# A Minibinder for a PucR Family Transcriptional Regulator, Change by Change

The target is a PucR family transcriptional regulator from Thermomonosporaceae, and the sequence shown may be only one of its domains.

Target sequence: MQPELDQFLADRIDEITAEVTGEIAARVPVYAHLRATEILNVVRDALAVYAGACEASAVLPVFRALGAGEACAGQDVRHLESALRTGARVLVRRTASAAARLYPPTAEYITVMETAFIAEGELVGAAVDGHRRAMRPAVASRLSSLLSGN

Starting binder, 93 residues: MTNKEKALELAAEIESLAAEASKLKEPEHRESADKLYRLAIRHALKLQGSDVPELPTTANIDYESITEQDVDVLKDIVLILEIFIEAAKKAEQ

Backbone model:
């Protein structure tokens, strides 16, 4: 557990969320109107995992639900993944900068960076998986309906 | 500049930083820098969907398929290495 890192990032949650929001809006046009208030809790959950304060397994359902919600809203999974990767880069950068202020440049810093890269993969993967699962039953049911003469 | 040209410039900068890190005074700092470099390159390769060799370098990156997102990842790797090296040099003073 990295309680100093977790607290350092948590103290800056509004600033970090604003940066994530701005980067996503700038890089992914379908999310141009994204607002920081819409993602604050997701960013908070992600940062807790990045800081090692929370196991990724505890927040995977939140990310799966995020992905499923975007699927139900008709969002293309490719745009969702692009947005998530954009946000993750901001979180990795913020984590690296915070760790450099808090820890010596040795194994502890490397552990933080390894945790951050693993967390990115797991959380983005969970959201993409949630999107995929939400589409499979609906697509199969829709095709069956069309083939039976609807 | 094309994404390939940008990525090649960033790759050269990453290798220059890795070389600079190999000259750090403390063995533990040199070992940690090498681990960070490998971890970061592995991350870039995984994002491309590429096979990851045991000791990856920037030469393993697929520059022909490089995307704007990949360029951004390489920019972040430069920054992460710069942060580490600066911290290590300060600690060695």
């Amino acid at each position: 557990m990295q309680p100093e890192l977790d607290q350092f990032l948590a103290d800056r949650i509004d600033e970090i969320t604003a940066e994530v929001t701005g980067e996503i809006a700038a890089r992914v046009p379908v999310y141009a109107h994204l607002r920081a208030t819409e993602i604050l809790n997701v960013v908070r959950d992600a940062l807790a995992v990045y800081a090692g304060a929370c196991e990724a397994s505890a927040v995977l359902p939140v990310f799966r639900a995020l992905g499923a919600g975007e699927a139900c809203a008709g969002q293309d999974v490719r745009h969702l993944e692009s947005a998530l990767r954009t946000g993750a880069r901001v979180l990795v950068r913020r984590t690296a900068s915070a760790a450099a202020r808090l820890y010596p440049p040795t194994a502890e810093y490397i552990t933080v960076m390894e945790t951050a890269f693993i967390a990115e993969g797991e959380l983005v993967g969970a959201a993409v998986d949630g999107h995929r699962r939400a589409m499979r039953p609906a697509v199969a049911s829709r095709l069956s309906s069309l083939l039976s003469g609807n | 500049m094309t994404n390939k040209e940008k990525a090649l410039e960033l790759a050269a900068e990453i290798e220059s930083l890795a070389a600079e890190a190999s000259k750090l005074k403390e063995p533990e700092h040199r070992e940690s820098a090498d681990k960070l470099y490998r971890l970061a390159i592995r991350h870039a390769l995984k994002l491309q969907g590429s096979d990851v060799p045991e000791l990856p370098t920037t030469a393993n990156i697929d520059y022909e398929s490089i995307t704007e997102q990949d360029v951004d990842v390489l920019k972040d790797i430069v920054l992460i290495l710069e942060i580490f090296i600066e911290a290590a040099k300060k600690a060695e003073q």

Every structure and every effect on binding described here is computed by a structure prediction model; none of it has been measured in a laboratory.

## N60->K

Would the N60->K mutant be preferred over the parent, here the starting design, for engaging the target?

No; neither is predicted to bind better, so the parent stays as it is. Binder N60 sits in the loop before helix 3 and reaches no target residue, and neither does K60. The modelled salt bridge between binder D76 and target R93 disappears, yet the ranking holds, so that pair may matter little here.

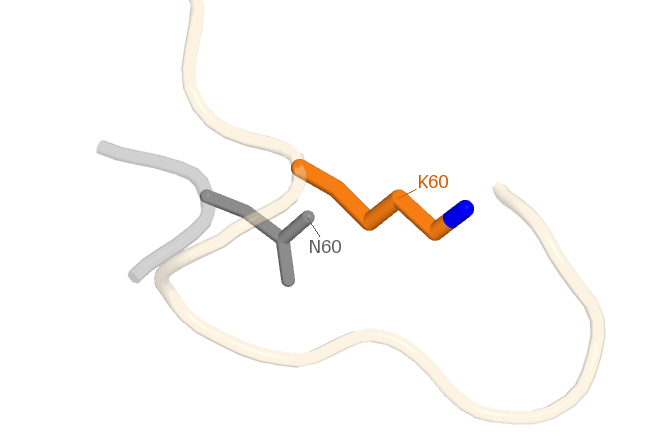
Close-up of N60->K, with the old side chain in gray and the new one in orange; no target residue (blue) is close enough to be drawn. In every panel, a dashed line is a polar contact in that particular model; some don't hold up in repeat predictions, and the text doesn't count them.

## L36->F, L39->M and D72->N

Do L36->F and L39->M on helix 2, made with D72->N on helix 3, improve the binder's affinity for the target?

No, predicted affinity drops by a large margin, and the parent is kept. F36 still rests on target I110 and M113, as L36 does, and M39 keeps E114 and F117 while adding M113. The clearest loss is at D72, whose salt bridges with target R27 and R89 give way to a single hydrogen bond to R27. Neutral asparagine cannot offer the charge attraction of aspartate, a likely part of the problem, but the three changes are not separated.

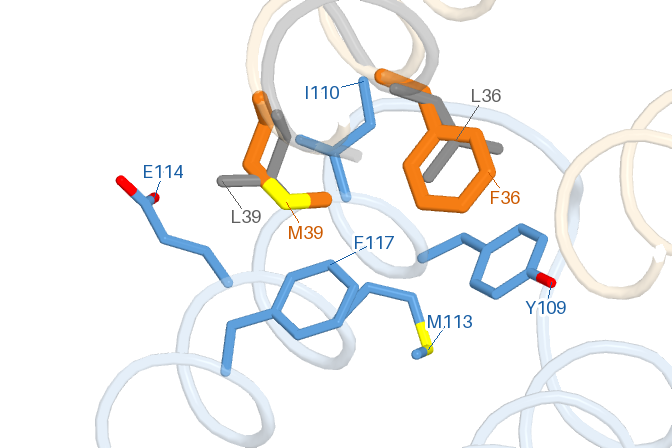
Close-up of L36->F and L39->M, with target Y109, I110, M113, E114 and F117.

## A59->E

Is A59->E, in the loop before helix 3, an upgrade over the parent for binding?

No, it is predicted to be a sideways move, and the parent stands. Neither A59 nor E59 touches the target. The new negative charge probably sits too far from the interface to matter.

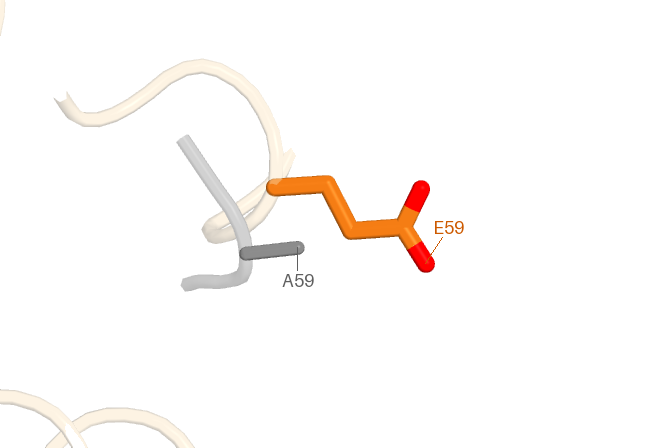
Close-up of A59->E; no target residue is close enough to be drawn.

## L36->I, A87->E and A88->H

Sort this trio, L36->I on helix 2 with A87->E and A88->H on helix 3, into one of three bins: stronger binder, weaker binder, or no change.

Weaker binder, by a large predicted margin; the parent is retained. L36 lies against target I110 and M113, whereas I36 meets Y109 instead. E87 gains contact with A100, and H88 stays on P105. Elsewhere, binder S32 loses T106, H43 loses its packing against E120, and A91 loses P105. Isoleucine is as greasy as leucine but differently shaped, so a poorer fit at position 36 may contribute, though the changes come as a set.

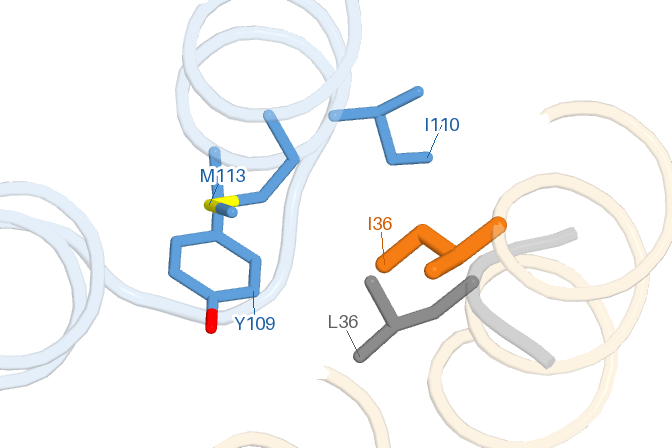
Close-up of L36->I, with target Y109, I110 and M113.

## A91->D

Does A91->D, near the end of helix 3, render the binder less effective at binding the target?

No; it is predicted to be equally effective, and the parent does not change. A91 rests on target P105, and so does D91. Proline offers no charge for aspartate to pair with, which may be why the new acid brings no gain.

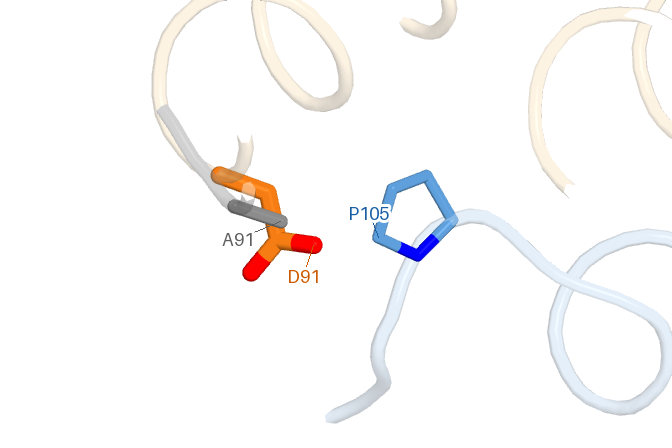
Close-up of A91->D, with target P105.

## L55->D, N60->Q and L79->E

Tell me plainly whether L55->D and N60->Q in the loop, together with L79->E on helix 3, help or harm the binder's binding.

Neither, really, according to the prediction, so none of them is carried forward. The two loop positions touch nothing on the target before or after. L79 lies against target R93, and E79 keeps that contact and adds a salt bridge. At the same time D76 loses its own salt bridge with R93, so one acid may simply be replacing another.

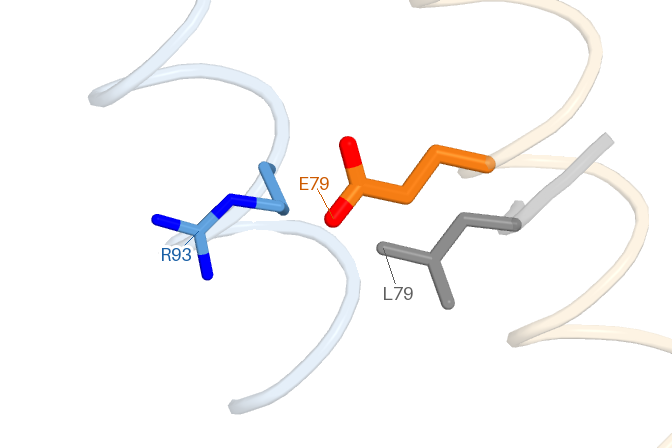
Close-up of L79->E, with target R93.

## H29->Y, H43->W and L79->D

Would a mutant with H29->Y and H43->W on helix 2 and L79->D on helix 3 be preferred over the parent for engaging the target?

No; neither is expected to bind better, and the parent remains. Y29 keeps H29's contact with target P105 and adds T106. W43 keeps the packing on F117 and the hydrogen bond to E120, but no longer packs against E120. D79 nearly loses R93, plausibly because aspartate is a short side chain. Small gains and losses may cancel, though the contacts cannot prove it.

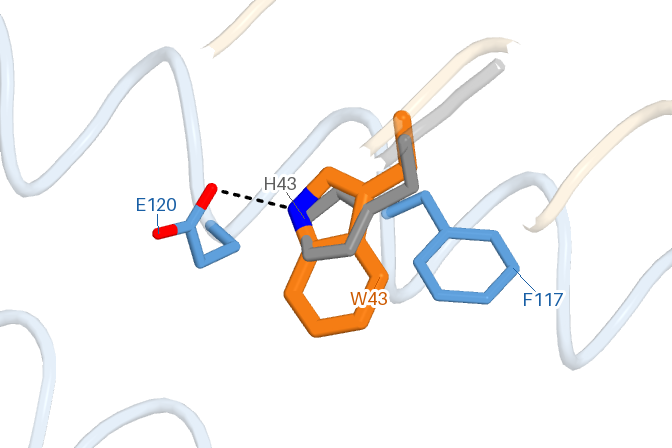
Close-up of H43->W, with target F117 and E120.

## S32->A, L39->Q and E68->F

Do S32->A and L39->Q on helix 2, with E68->F on helix 3, improve the affinity of this binder for the target?

No, predicted affinity drops, and the parent is kept. A32 still meets target T106 and I110, and Q39 still meets E114 and F117. E68, however, forms a salt bridge with R27, and F68 touches nothing on the target. D76 also loses its salt bridge with R93. Swapping an acid for an uncharged ring beside an arginine is a reasonable suspect, but the mutant does not isolate it.

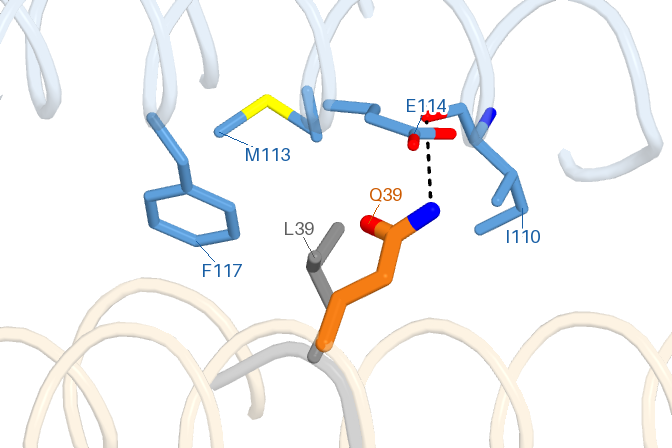
Close-up of L39->Q, with target I110, M113, E114 and F117.

## A40->L, L79->E and K89->E

Is the set of A40->L on helix 2 with L79->E and K89->E on helix 3 an upgrade over the parent for binding?

Yes, it is a predicted upgrade, and all three changes are carried into the parent from here on. A40 only grazes target F117, while L40 lies firmly against it. E79 keeps L79's contact with R93 and adds a salt bridge. Position 89 touches nothing either way. Binder I80 also gains A96 and I83 gains S97, while H43 stops packing on E120. Leucine's larger greasy surface against F117 may help, but credit belongs to the set.

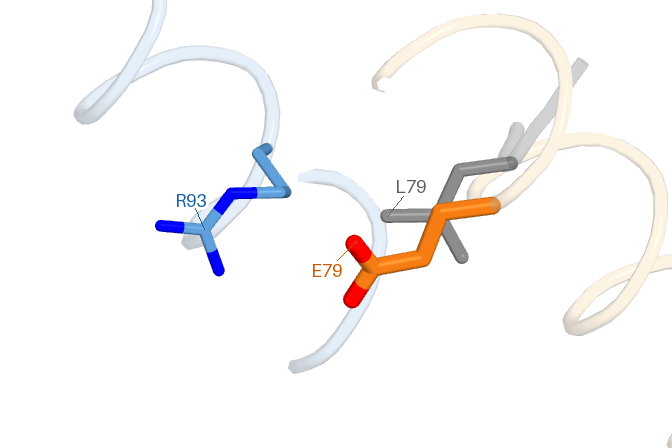
Close-up of L79->E, with target R93.

## T2->S

Sort T2->S, in the loop at the start of the binder, into one of three bins: stronger binder, weaker binder, or no change.

No change, by prediction, and the parent stays put. Neither T2 nor S2 reaches the target. The swap is also chemically mild, one small hydroxyl side chain for another.

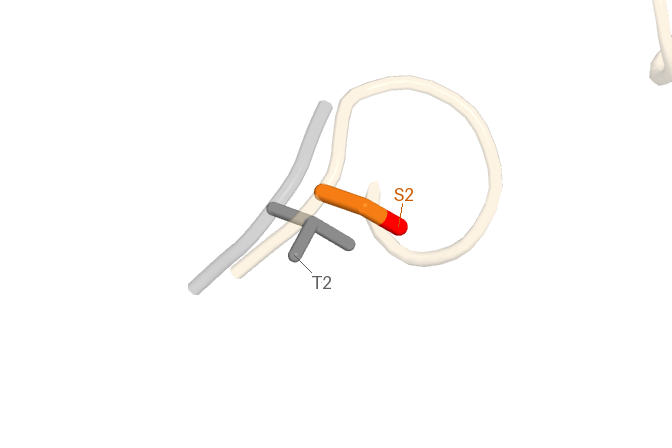
Close-up of T2->S; no target residue is close enough to be drawn.

## H43->Y, E79->R and F84->L

Does the combination of H43->Y on helix 2 with E79->R and F84->L on helix 3 render the binder less effective at binding the target?

Yes, it is predicted to be less effective, so the parent is unchanged. Y43 stays on target F117 but loses H43's hydrogen bond to E120. R79 still lies against R93, but the salt bridge is gone. L84 keeps F84's contacts with P105 and Y109. S32 gains a hydrogen bond to the backbone of P105, while L36 loses I110 and A91 loses P105. Placing arginine against arginine brings like charges together, a probable but unisolated cost.

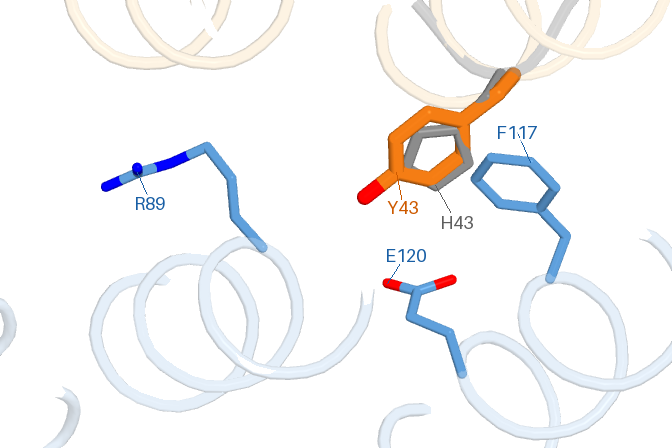
Close-up of H43->Y, with target R89, F117 and E120.

## I80->V

Tell me plainly whether I80->V, on helix 3, helps or harms the binder's binding.

It harms, by prediction, and the parent keeps I80. This is a lone change, so the effect belongs to it. Both I80 and V80 rest on target A96, so the listed contacts do not explain the drop. Valine is slightly smaller, and may fill the space less completely.

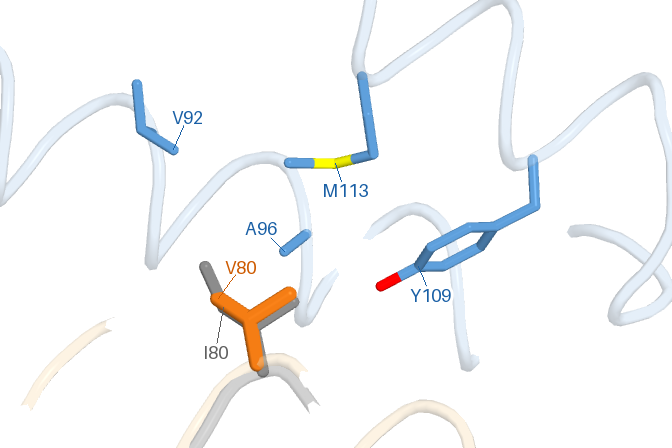
Close-up of I80->V, with target V92, A96, Y109 and M113.

## A59->S

Would the A59->S mutant, changed in the loop before helix 3, be preferred over the parent for engaging the target?

No; neither is predicted to bind better, and the parent stands. S59 is as far from the target as A59. Like glutamate at this position earlier, serine probably has nothing there to act on.

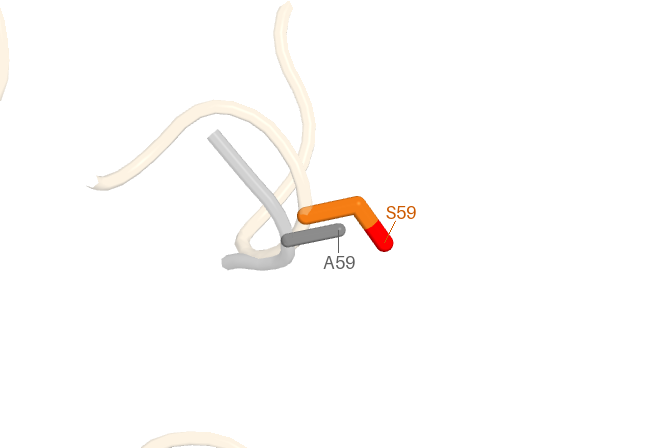
Close-up of A59->S; no target residue is close enough to be drawn.

## I83->E

Does I83->E, on helix 3, improve the affinity of this binder for the target?

Yes, predicted affinity improves, and E83 joins the parent. I83 lies against target S97. E83 keeps that contact, adds a hydrogen bond to S97 and forms a salt bridge with R93. I80 also gains R93, while L36 loses I110 and D76 loses its salt bridge with R93. As the only change made, it earns the credit, and an acid probably suits this polar, positively charged spot better than a greasy side chain.

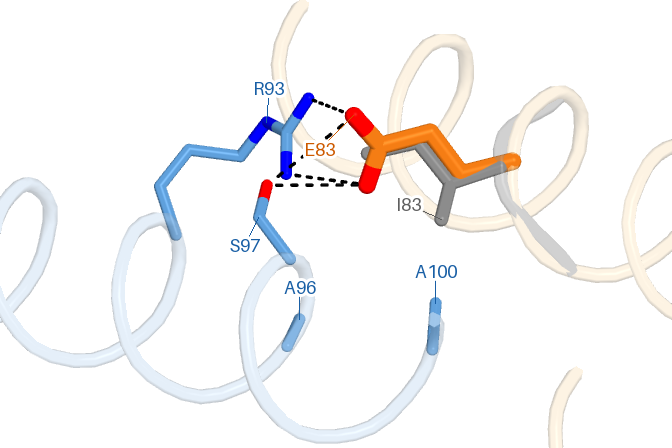
Close-up of I83->E, with target R93, A96, S97 and A100.

## D76->G

Is D76->G, on helix 3, an upgrade over the parent for binding?

No, it is predicted to be a sideways move, and D76 stays. In the current parent D76 touches target R89 and R93 and forms a salt bridge with R89; G76 touches nothing. I80 loses R93, E83 gains A100, and binder K75 comes near R27, a like charge. These contacts suggest a loss that the ranking does not show. Perhaps the neighboring acids already supply enough negative charge.

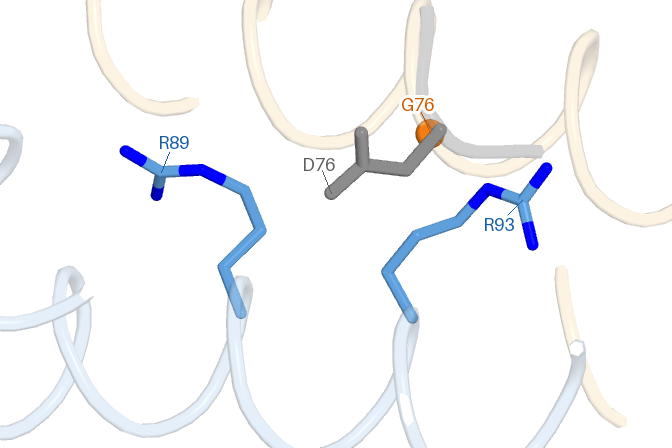
Close-up of D76->G, with target R89 and R93.

## E28->N

Sort E28->N, at the start of helix 2, into one of three bins: stronger binder, weaker binder, or no change.

No change is predicted, and the parent keeps E28. E28 rests on target T106, while N28 only brushes P105 and T106. Asparagine is shorter, which may explain the lighter touch, and this edge contact seems to carry little weight.

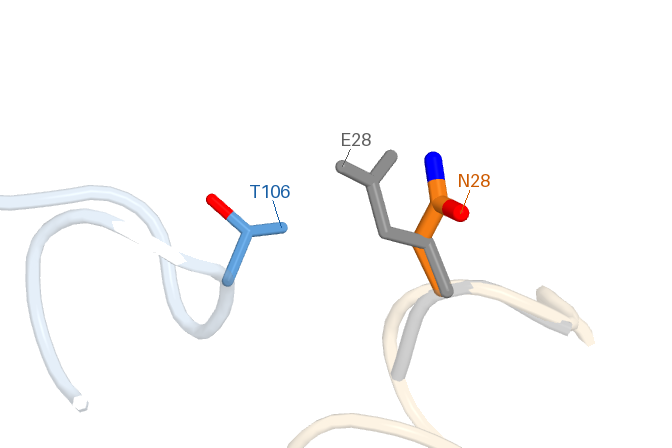
Close-up of E28->N, with target T106.

## L36->G, E83->D and F84->Y

Does L36->G on helix 2, made with E83->D and F84->Y on helix 3, render the binder less effective at binding the target?

Yes, it is predicted to be far less effective, and the parent is kept. L36 lies against target Y109 and M113, but G36 has only faint contact with I110 and M113. D83 keeps the hydrogen bond to S97 but loses the salt bridge with R93, which D76 picks up. Y84 keeps P105 and Y109 and adds a hydrogen bond to the backbone of P105. Glycine has no side chain to cover a greasy surface, so the loss at 36 is a strong suspect, though not an isolated one.

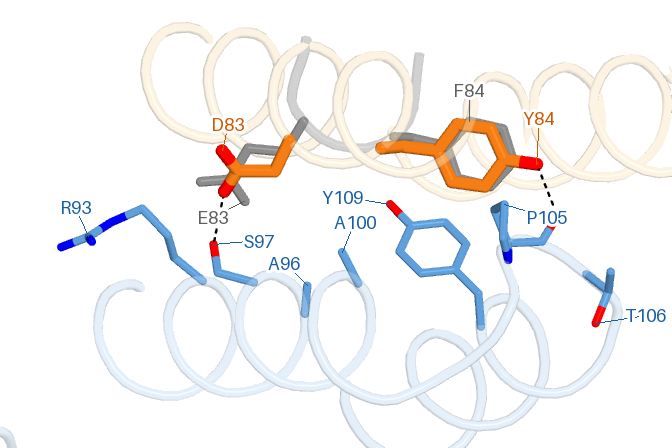
Close-up of E83->D and F84->Y, with target R93, A96, S97, A100, P105, T106 and Y109.

## The best design

The best design is the starting binder plus A40->L, L79->E, K89->E and I83->E. It is predicted to bind far better than the start, with a confidently modelled interface.

Best binder: MTNKEKALELAAEIESLAAEASKLKEPEHRESADKLYRLLIRHALKLQGSDVPELPTTANIDYESITEQDVDVLKDIVEILEEFIEAAEKAEQ

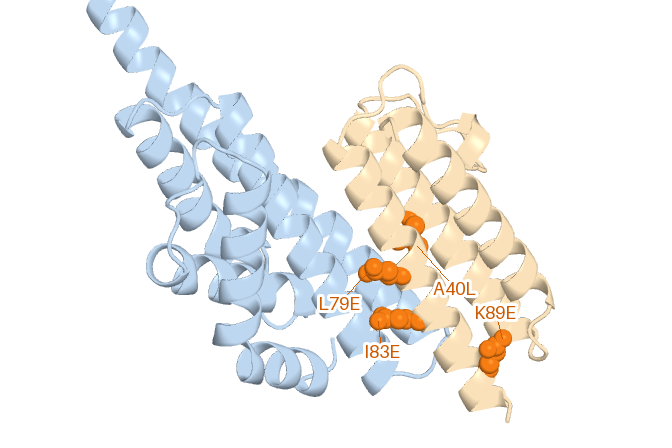
The whole complex, with the target in pale blue, the binder in pale orange and the side chains that differ from the start as orange spheres.

## What this target wants from a binder

The predictions favor two helices with different jobs. Helix 2 supplies a greasy face: L36, L39 and L40 cover target Y109, M113, E114 and F117, with H43 adding a hydrogen bond to E120. Leucine looks best kept at 36, since phenylalanine, isoleucine and glycine all appear in much weaker mutants, though always alongside other changes. Position 39 carries a similar, equally unproven warning.

Helix 3 supplies acids for the target's arginines: E68 for R27, D72 for R27 and R89, and E79 and E83 for R93. Only E83 is shown to help by itself; E79 is neutral in one set and part of a gain in another. More acid is not automatically better, as D76 can become glycine without a predicted cost. Between these acids, I80 should stay isoleucine, because even valine is predicted to weaken binding.

What the predictions advise against is losing greasy bulk at 36 or 80, neutralizing the acids at 68 and 72, or placing a positive charge at 79, with the caution that only the result at 80 comes from a lone change. Loop positions 59 and 60 and the chain start at 2 appear free to vary, but offer little to gain.